Nanobody variants against an anti-sigma factor antagonist from Phycisphaerae bacterium

Target: MAETRSPLTVTNHKDIAVVEFRESKILDELNILQIQQSLNELITSRDRCKILLDFANVEHLTSAALGMLINVNNSIRSQNGQLRLASIRPQLLEVFTITKLNKLFRILPTREEALASFE

Starting nanobody, numbered sequentially along the chain: QVQLQESGGGLVQPGGSLTLSCAASGYTYEIYVTGWFRQAPGKENEGVAAISGDGSSATYADSVKGRFTISRDNAKDTVYLRMNSLKPEDTAIYYCASLRRDLRTGGLGMYWGQGTQVTVSS

In silico complex, binder last:
């Protein structure tokens, strides 16, 4: 049953899925595909999903990981769900700013602020 | 639209080798990642290996490190999985998957092949 480790830890806060990343480096290609698959399953399992991605443990992102996040956002929006990104370290936040992705995503400094922002 | 087609599966003895191919067709604007998943009967889908869109970086599941090699021919938009020292535990349907943007639809997503069977048995 648990032969492959999920790349995500998911807990619920009311109807919000709080997602943490098991690996601190989301830069290897296999990890990115595994995360994309796991998030797709989570998204499709919920109607009008509310998903919080907590980046507290994440030290690095690649362009492929950013592409994965864009796809996740599109999938959530297509079912009228809500996505929040939280706890992005300053070095990584700069990447979002340079790529203009800070304008695409709803990014909050802390998990607590992100939880409070859902409608 | 983008379609992925796997080939190269088959029956092989323990210790043997196979090379799987994943050929993409259709119009792709950007390739982020392409890789392989496998699913044995009664088990969950398992990530095996993946390679960056330009072929410059590759990663592997611990269970296949040192035995499997993923590579990419950019001109043919084809990804290969060279599998050496095969074990009965490697028996599964192997699926190609790719995170990429389809040029015609503008759709960014994860595209899947239909799968190719690998059976390792004496």

All structures and binding outcomes here were predicted from models of the complex, not measured.

1. The first variant was T59N/L108R. The nanobody's Thr59, in CDR2, lay against target Asp28 and hydrogen-bonded to the Leu30 backbone, while Leu108, in CDR3, rested on target Gly67, Ile70 and Asn71. Predicted affinity improved, and this became the current lead. Asn59 stayed against Asp28 but bonded to the Glu29 backbone instead, and Arg108 only grazed Asn71 and Ser75. These contacts did not explain the gain, though they suggested that a hydrophobic residue at 108 was dispensable.

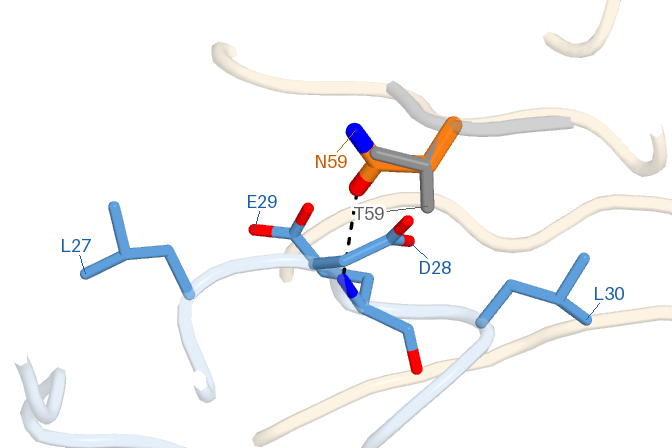
T59N beside target Leu27, Asp28, Glu29 and Leu30, with the old side chain gray, the new one orange and target residues blue. Dashes in these pictures mark polar contacts in a single prediction; the text follows the consensus of the predictions, so the two can differ.

2. L99F/M110I changed two CDR3 residues: Leu99 touched target Gln36, Met68 and Asn71, and Met110 touched Leu33 and Gln36. The model suggested far lower affinity, so the current lead stood. No reliable binding mode emerged. A ring at 99 may have been too bulky between the target's helices, or the β-branched isoleucine too rigid a replacement for methionine.

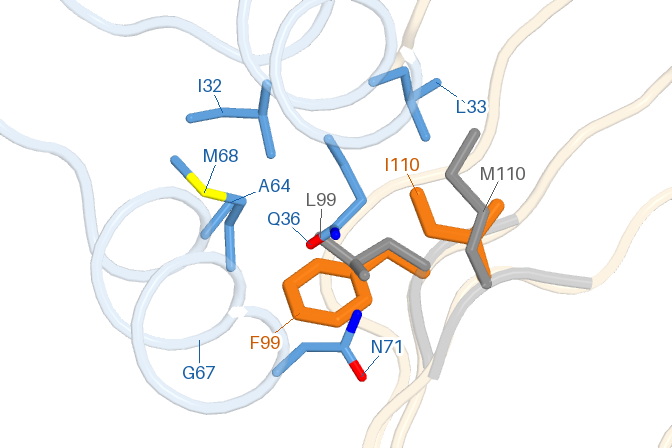
L99F/M110I with target Leu33, Gln36, Met68, Asn71 and their neighbors.

3. In Y32Q/A50I, the CDR1 residue Tyr32 had covered target Ala64 and Gly67, and Ala50 in CDR2 had sat against Glu29 and Leu30. The prediction was greatly reduced binding, and both mutations were dropped. The nanobody could not be placed with confidence. Small residues leave a flat patch on a helix that suits an aromatic ring, so glutamine may have covered it poorly; equally, isoleucine may not have fitted at 50.

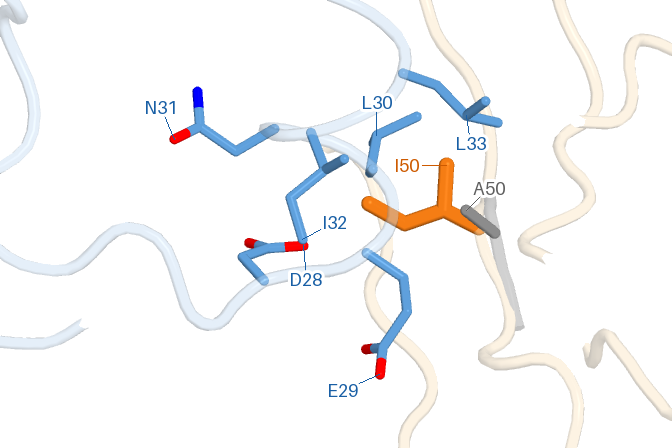
A50I near target Glu29 and Leu30, with the variant laid onto the earlier design's pose.

4. R108N/M110Q replaced the arginine that skimmed target Asn71 and Ser75 and the methionine that lay on Leu33 and Gln36. Relative to the current lead, modeled binding improved, and both mutations were carried forward. Asn108 met target Asn40, while Gln110 hydrogen-bonded to the Leu33 backbone and leaned on Gln37. Neutral amides plausibly suited this amide-rich helix face, though neither mutation could be credited alone.

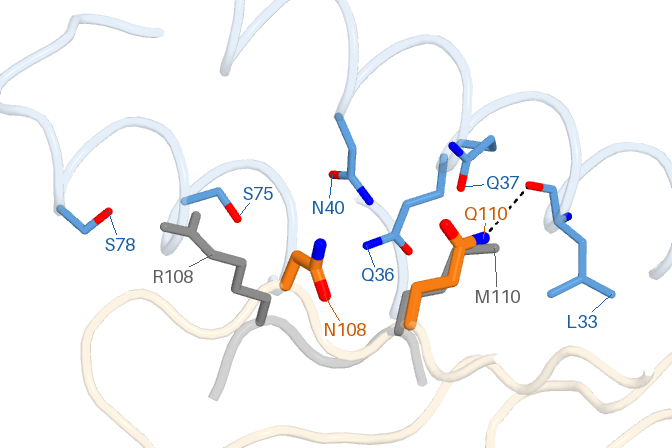
R108N/M110Q with target Leu33, Gln36, Gln37, Asn40, Ser75 and Ser78.

5. Next came N59T/L99Y. Asn59 had contacted target Asp28 and the Glu29 backbone, and Leu99 had been lodged against Gln36 and Met68. Predicted affinity worsened sharply, and the variant was set aside. The model found no convincing complex. Since threonine at 59 had been accommodated in the starting design, the aromatic ring at 99 was the likelier cause.

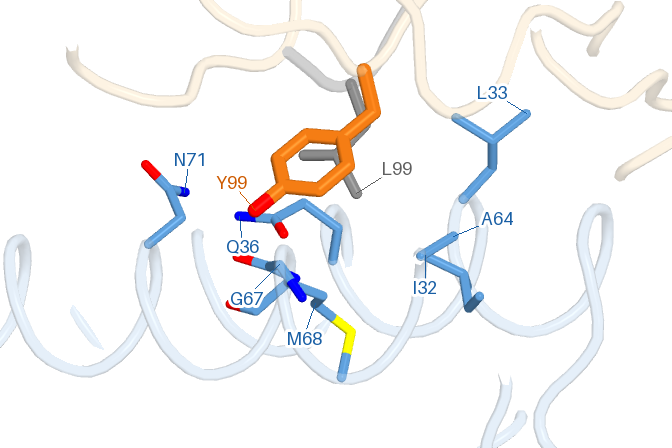
L99Y among target Ile32, Leu33, Gln36, Ala64, Gly67, Met68 and Asn71.

6. V33F/N59T paired the same exchange at 59, beside target Asp28 and Glu29, with a mutation of Val33 in CDR1, which touched Glu29 and Leu33. The model put affinity lower than before, and the current lead was kept. Phe33 reached additionally to target Ile32 and Ala64, and Thr59 lay on Leu30, but the whole nanobody shifted. Its Phe37 traded Gln34 for Leu30, and Tyr32 came off Ala64 and Gly67. The larger ring probably won its contacts by displacing others.

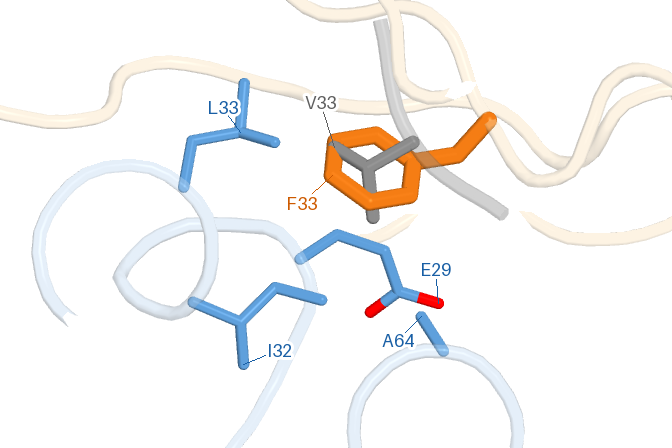
V33F with target Glu29, Ile32, Leu33 and Ala64.

7. L99Y/G107T again altered the leucine against target Gln36 and Met68, this time along with a CDR3 glycine that had no persistent target contact. Binding was predicted to be much weaker, so neither mutation was kept. There was no dependable pose to inspect. Every variant with an aromatic residue at 99 had now behaved this way, which pointed to a size limit, although threonine could also have strained the loop at 107.

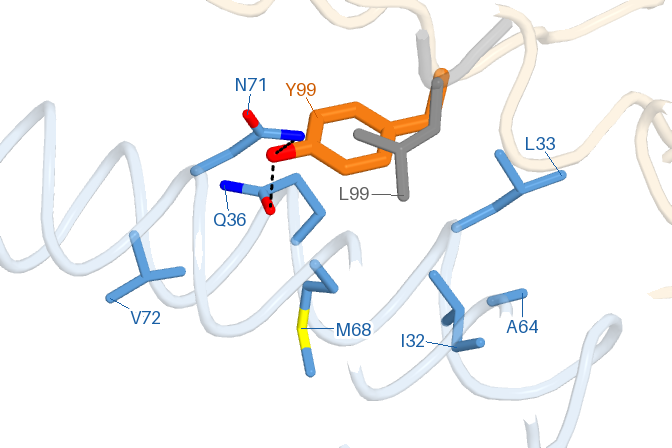
L99Y near target Gln36, Met68, Asn71 and Val72.

8. V33A/N59T returned to the valine touching target Glu29 and Leu33 and the asparagine beside Asp28 and Glu29. Computed binding improved, making this the current lead. Ala33 touched only Glu29, while Thr59 lay against Asp28 and Leu30 and hydrogen-bonded to Glu29. Elsewhere, Leu99 reached target Ile32, and framework residues Glu44 and Asn45 met the target's N-terminal segment. This variant differed from the sixth only at 33, so alanine was clearly favored over phenylalanine, probably because it let the surrounding residues seat properly.

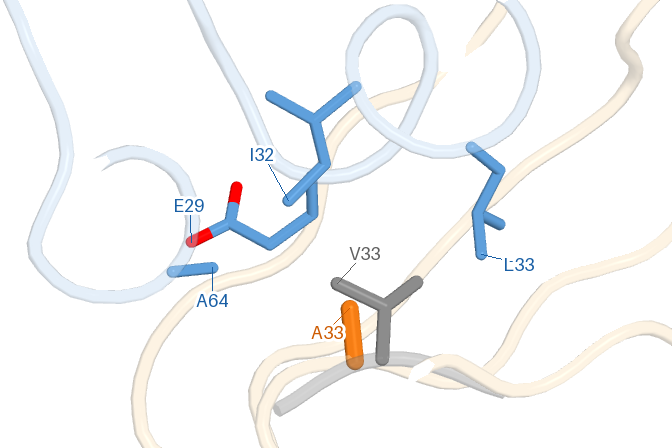
V33A with target Glu29, Ile32, Leu33 and Ala64.

9. In S57R/Q110L, Ser57 of CDR2 had hydrogen-bonded to target Glu29, and Gln110 had engaged Gln37 and the Leu33 backbone. Predicted affinity rose, and the variant took over as the current lead. Arg57 formed a salt bridge with Glu29 and reached Thr62, and Leu110 settled against Gln36 and Gln37. Framework Trp112 gained a hydrogen bond to Gln37 and Ala33 picked up Leu33, while the bond from Thr59 to Glu29 and some contacts with the target's N-terminus disappeared. Charge pairing was an attractive explanation, but leucine lying along the glutamine side chains may also have contributed.

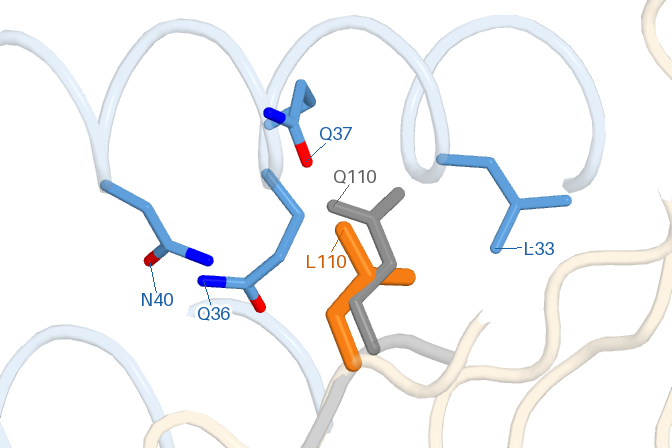
Q110L with target Leu33, Gln36, Gln37 and Asn40.

10. G35I/G109N put side chains on two glycines, Gly35 in CDR1 at the edge of target Leu33 and Gly109 in CDR3 just within reach of Asn71. The model suggested far lower affinity, and the current lead was unchanged. It gave no trustworthy placement for the nanobody. Isoleucine may have crowded Leu33, or either position may have needed glycine's backbone freedom.

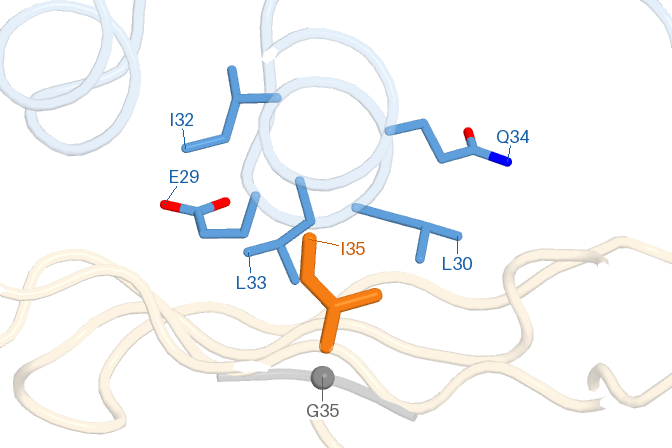
G35I near target Leu33, with the variant laid onto the earlier design's pose.

11. T34F/N108F introduced two phenylalanines. Thr34 in CDR1 had only brushed target Leu33, whereas Asn108 lay against Asn40 and hydrogen-bonded through its backbone to Asn71. The prediction was a large loss of binding, and the variant was discarded. With no well-defined complex, the cause stayed uncertain. A ring at 34 could have disturbed the nanobody's own packing, and one at 108 could have fitted poorly among the target's asparagines.

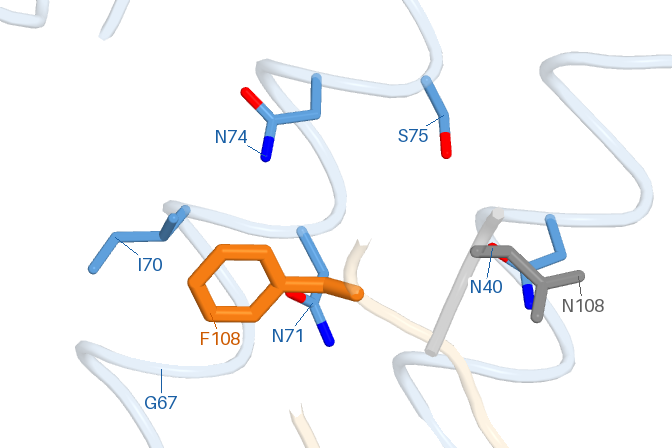
N108F near target Asn40 and Asn71, with the variant laid onto the earlier design's pose.

12. G107A/G109N changed the glycines flanking Asn108, which had made marginal contact with target Ser75 and Asn71, respectively. Against the current lead, modeled binding deteriorated greatly, and both glycines were retained. Ala107 had no lasting contact, and Asn109 still only skimmed Asn71. Between them, Asn108 left Asn40 for Gly67, Ile70 and Asn71, and the nanobody's Arg100 lost its backbone hydrogen bond to Asn71. The glycines therefore seemed to matter more for the shape of CDR3 than for direct contact.

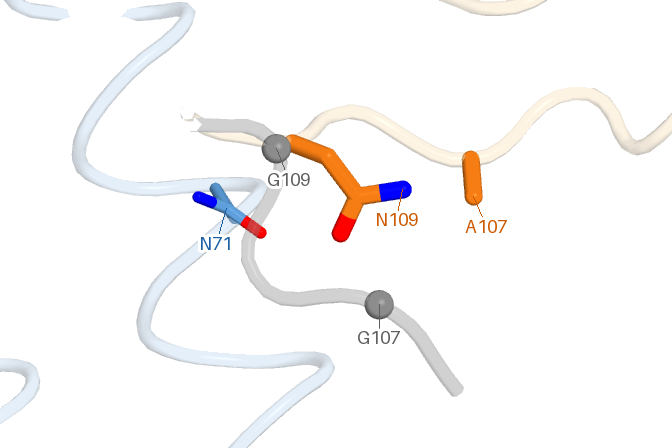
G107A/G109N with target Asn71.

13. G109Y/L110F placed aromatic residues where glycine had grazed target Asn71 and leucine had rested on Gln36 and Gln37. Predicted affinity fell steeply, so the current lead remained. Tyr109 made no more of Asn71 than glycine had, while Phe110 added a contact with Leu33. However, Asn108 again moved from Asn40 toward Gly67, and the hydrogen bonds from Arg100 to Asn71 and from Trp112 to Gln37 were lost. The added bulk apparently rearranged the loop at a cost that extra packing could not repay.

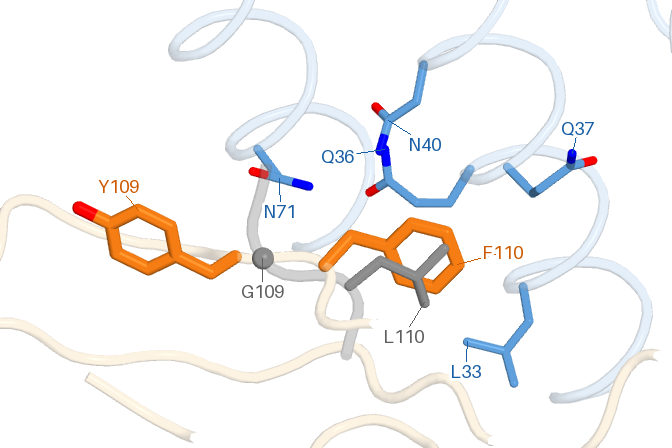
G109Y/L110F with target Leu33, Gln36, Gln37, Asn40 and Asn71.

14. R57S/N108Y exchanged the arginine that paired with target Glu29 and touched Thr62, together with the asparagine that engaged Asn40 and Asn71. The model left affinity far lower than before, and the variant was not pursued. Ser57 hardly reached Glu29, Tyr108 lay on Gly67 and Ile70, and the Arg100 backbone bond to Asn71 was gone again. Either the missing salt bridge or the altered seating of CDR3 could have been responsible.

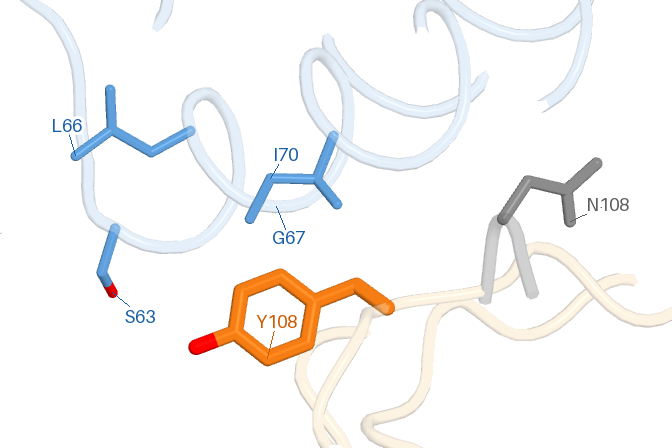
N108Y near target Ser63, Leu66, Gly67 and Ile70, with the old binder laid onto the new pose.

15. Y32K/L110D put charges in place of the tyrosine over target Ala64 and Gly67 and the leucine against Gln36 and Gln37. Predicted binding was greatly reduced, and the current lead held. The model could not settle on a bound arrangement. Both sites on the target were uncharged, so lysine or aspartate would probably have given up water and packing without finding a counter-charge.

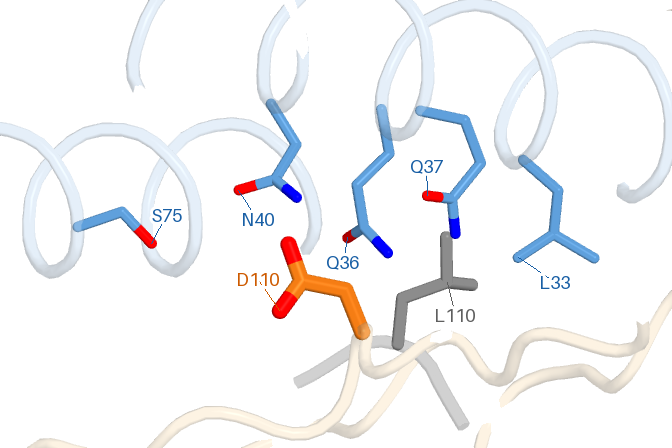
L110D with target Leu33, Gln36, Gln37, Asn40 and Ser75.

The best design overall was the ninth variant, which differed from the start by V33A/S57R/L108N/M110L. It had a confidently modeled interface and far better predicted binding than the starting nanobody.

Final sequence: QVQLQESGGGLVQPGGSLTLSCAASGYTYEIYATGWFRQAPGKENEGVAAISGDGSRATYADSVKGRFTISRDNAKDTVYLRMNSLKPEDTAIYYCASLRRDLRTGGNGLYWGQGTQVTVSS

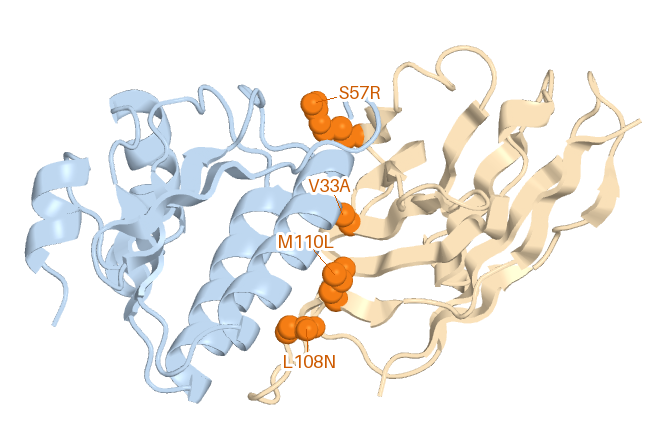
The whole final complex, with the target pale blue, the binder pale orange and the side chains that differ from the start as orange spheres.

Taken together, the predictions favored a close fit around target Glu29, Leu30 and Leu33, with small residues at nanobody positions 33, 35 and 50, Thr59 against Asp28 and Leu30, and a positive side chain at 57 to pair with Glu29. Framework Phe37 covered Leu33 and Gln34, and the aromatic Tyr32 covered Ala64 and Gly67. In CDR3, they favored leucine at 99 against Gln36 and Met68, a small amide at 108 against Asn40, and leucine at 110 along Gln36 and Gln37, with framework Trp112 bonding to Gln37. Glycines at 107 and 109 appeared to let the backbone at 100 and 108 hydrogen-bond to Asn71.

The predictions argued against aromatic residues at 33, 34, 99 and 108 to 110, against replacing those glycines, and against charges at 32 and 110. Because mutations always came in pairs, most of these preferences were inferences, and the best supported were those against large rings at 33 and 99.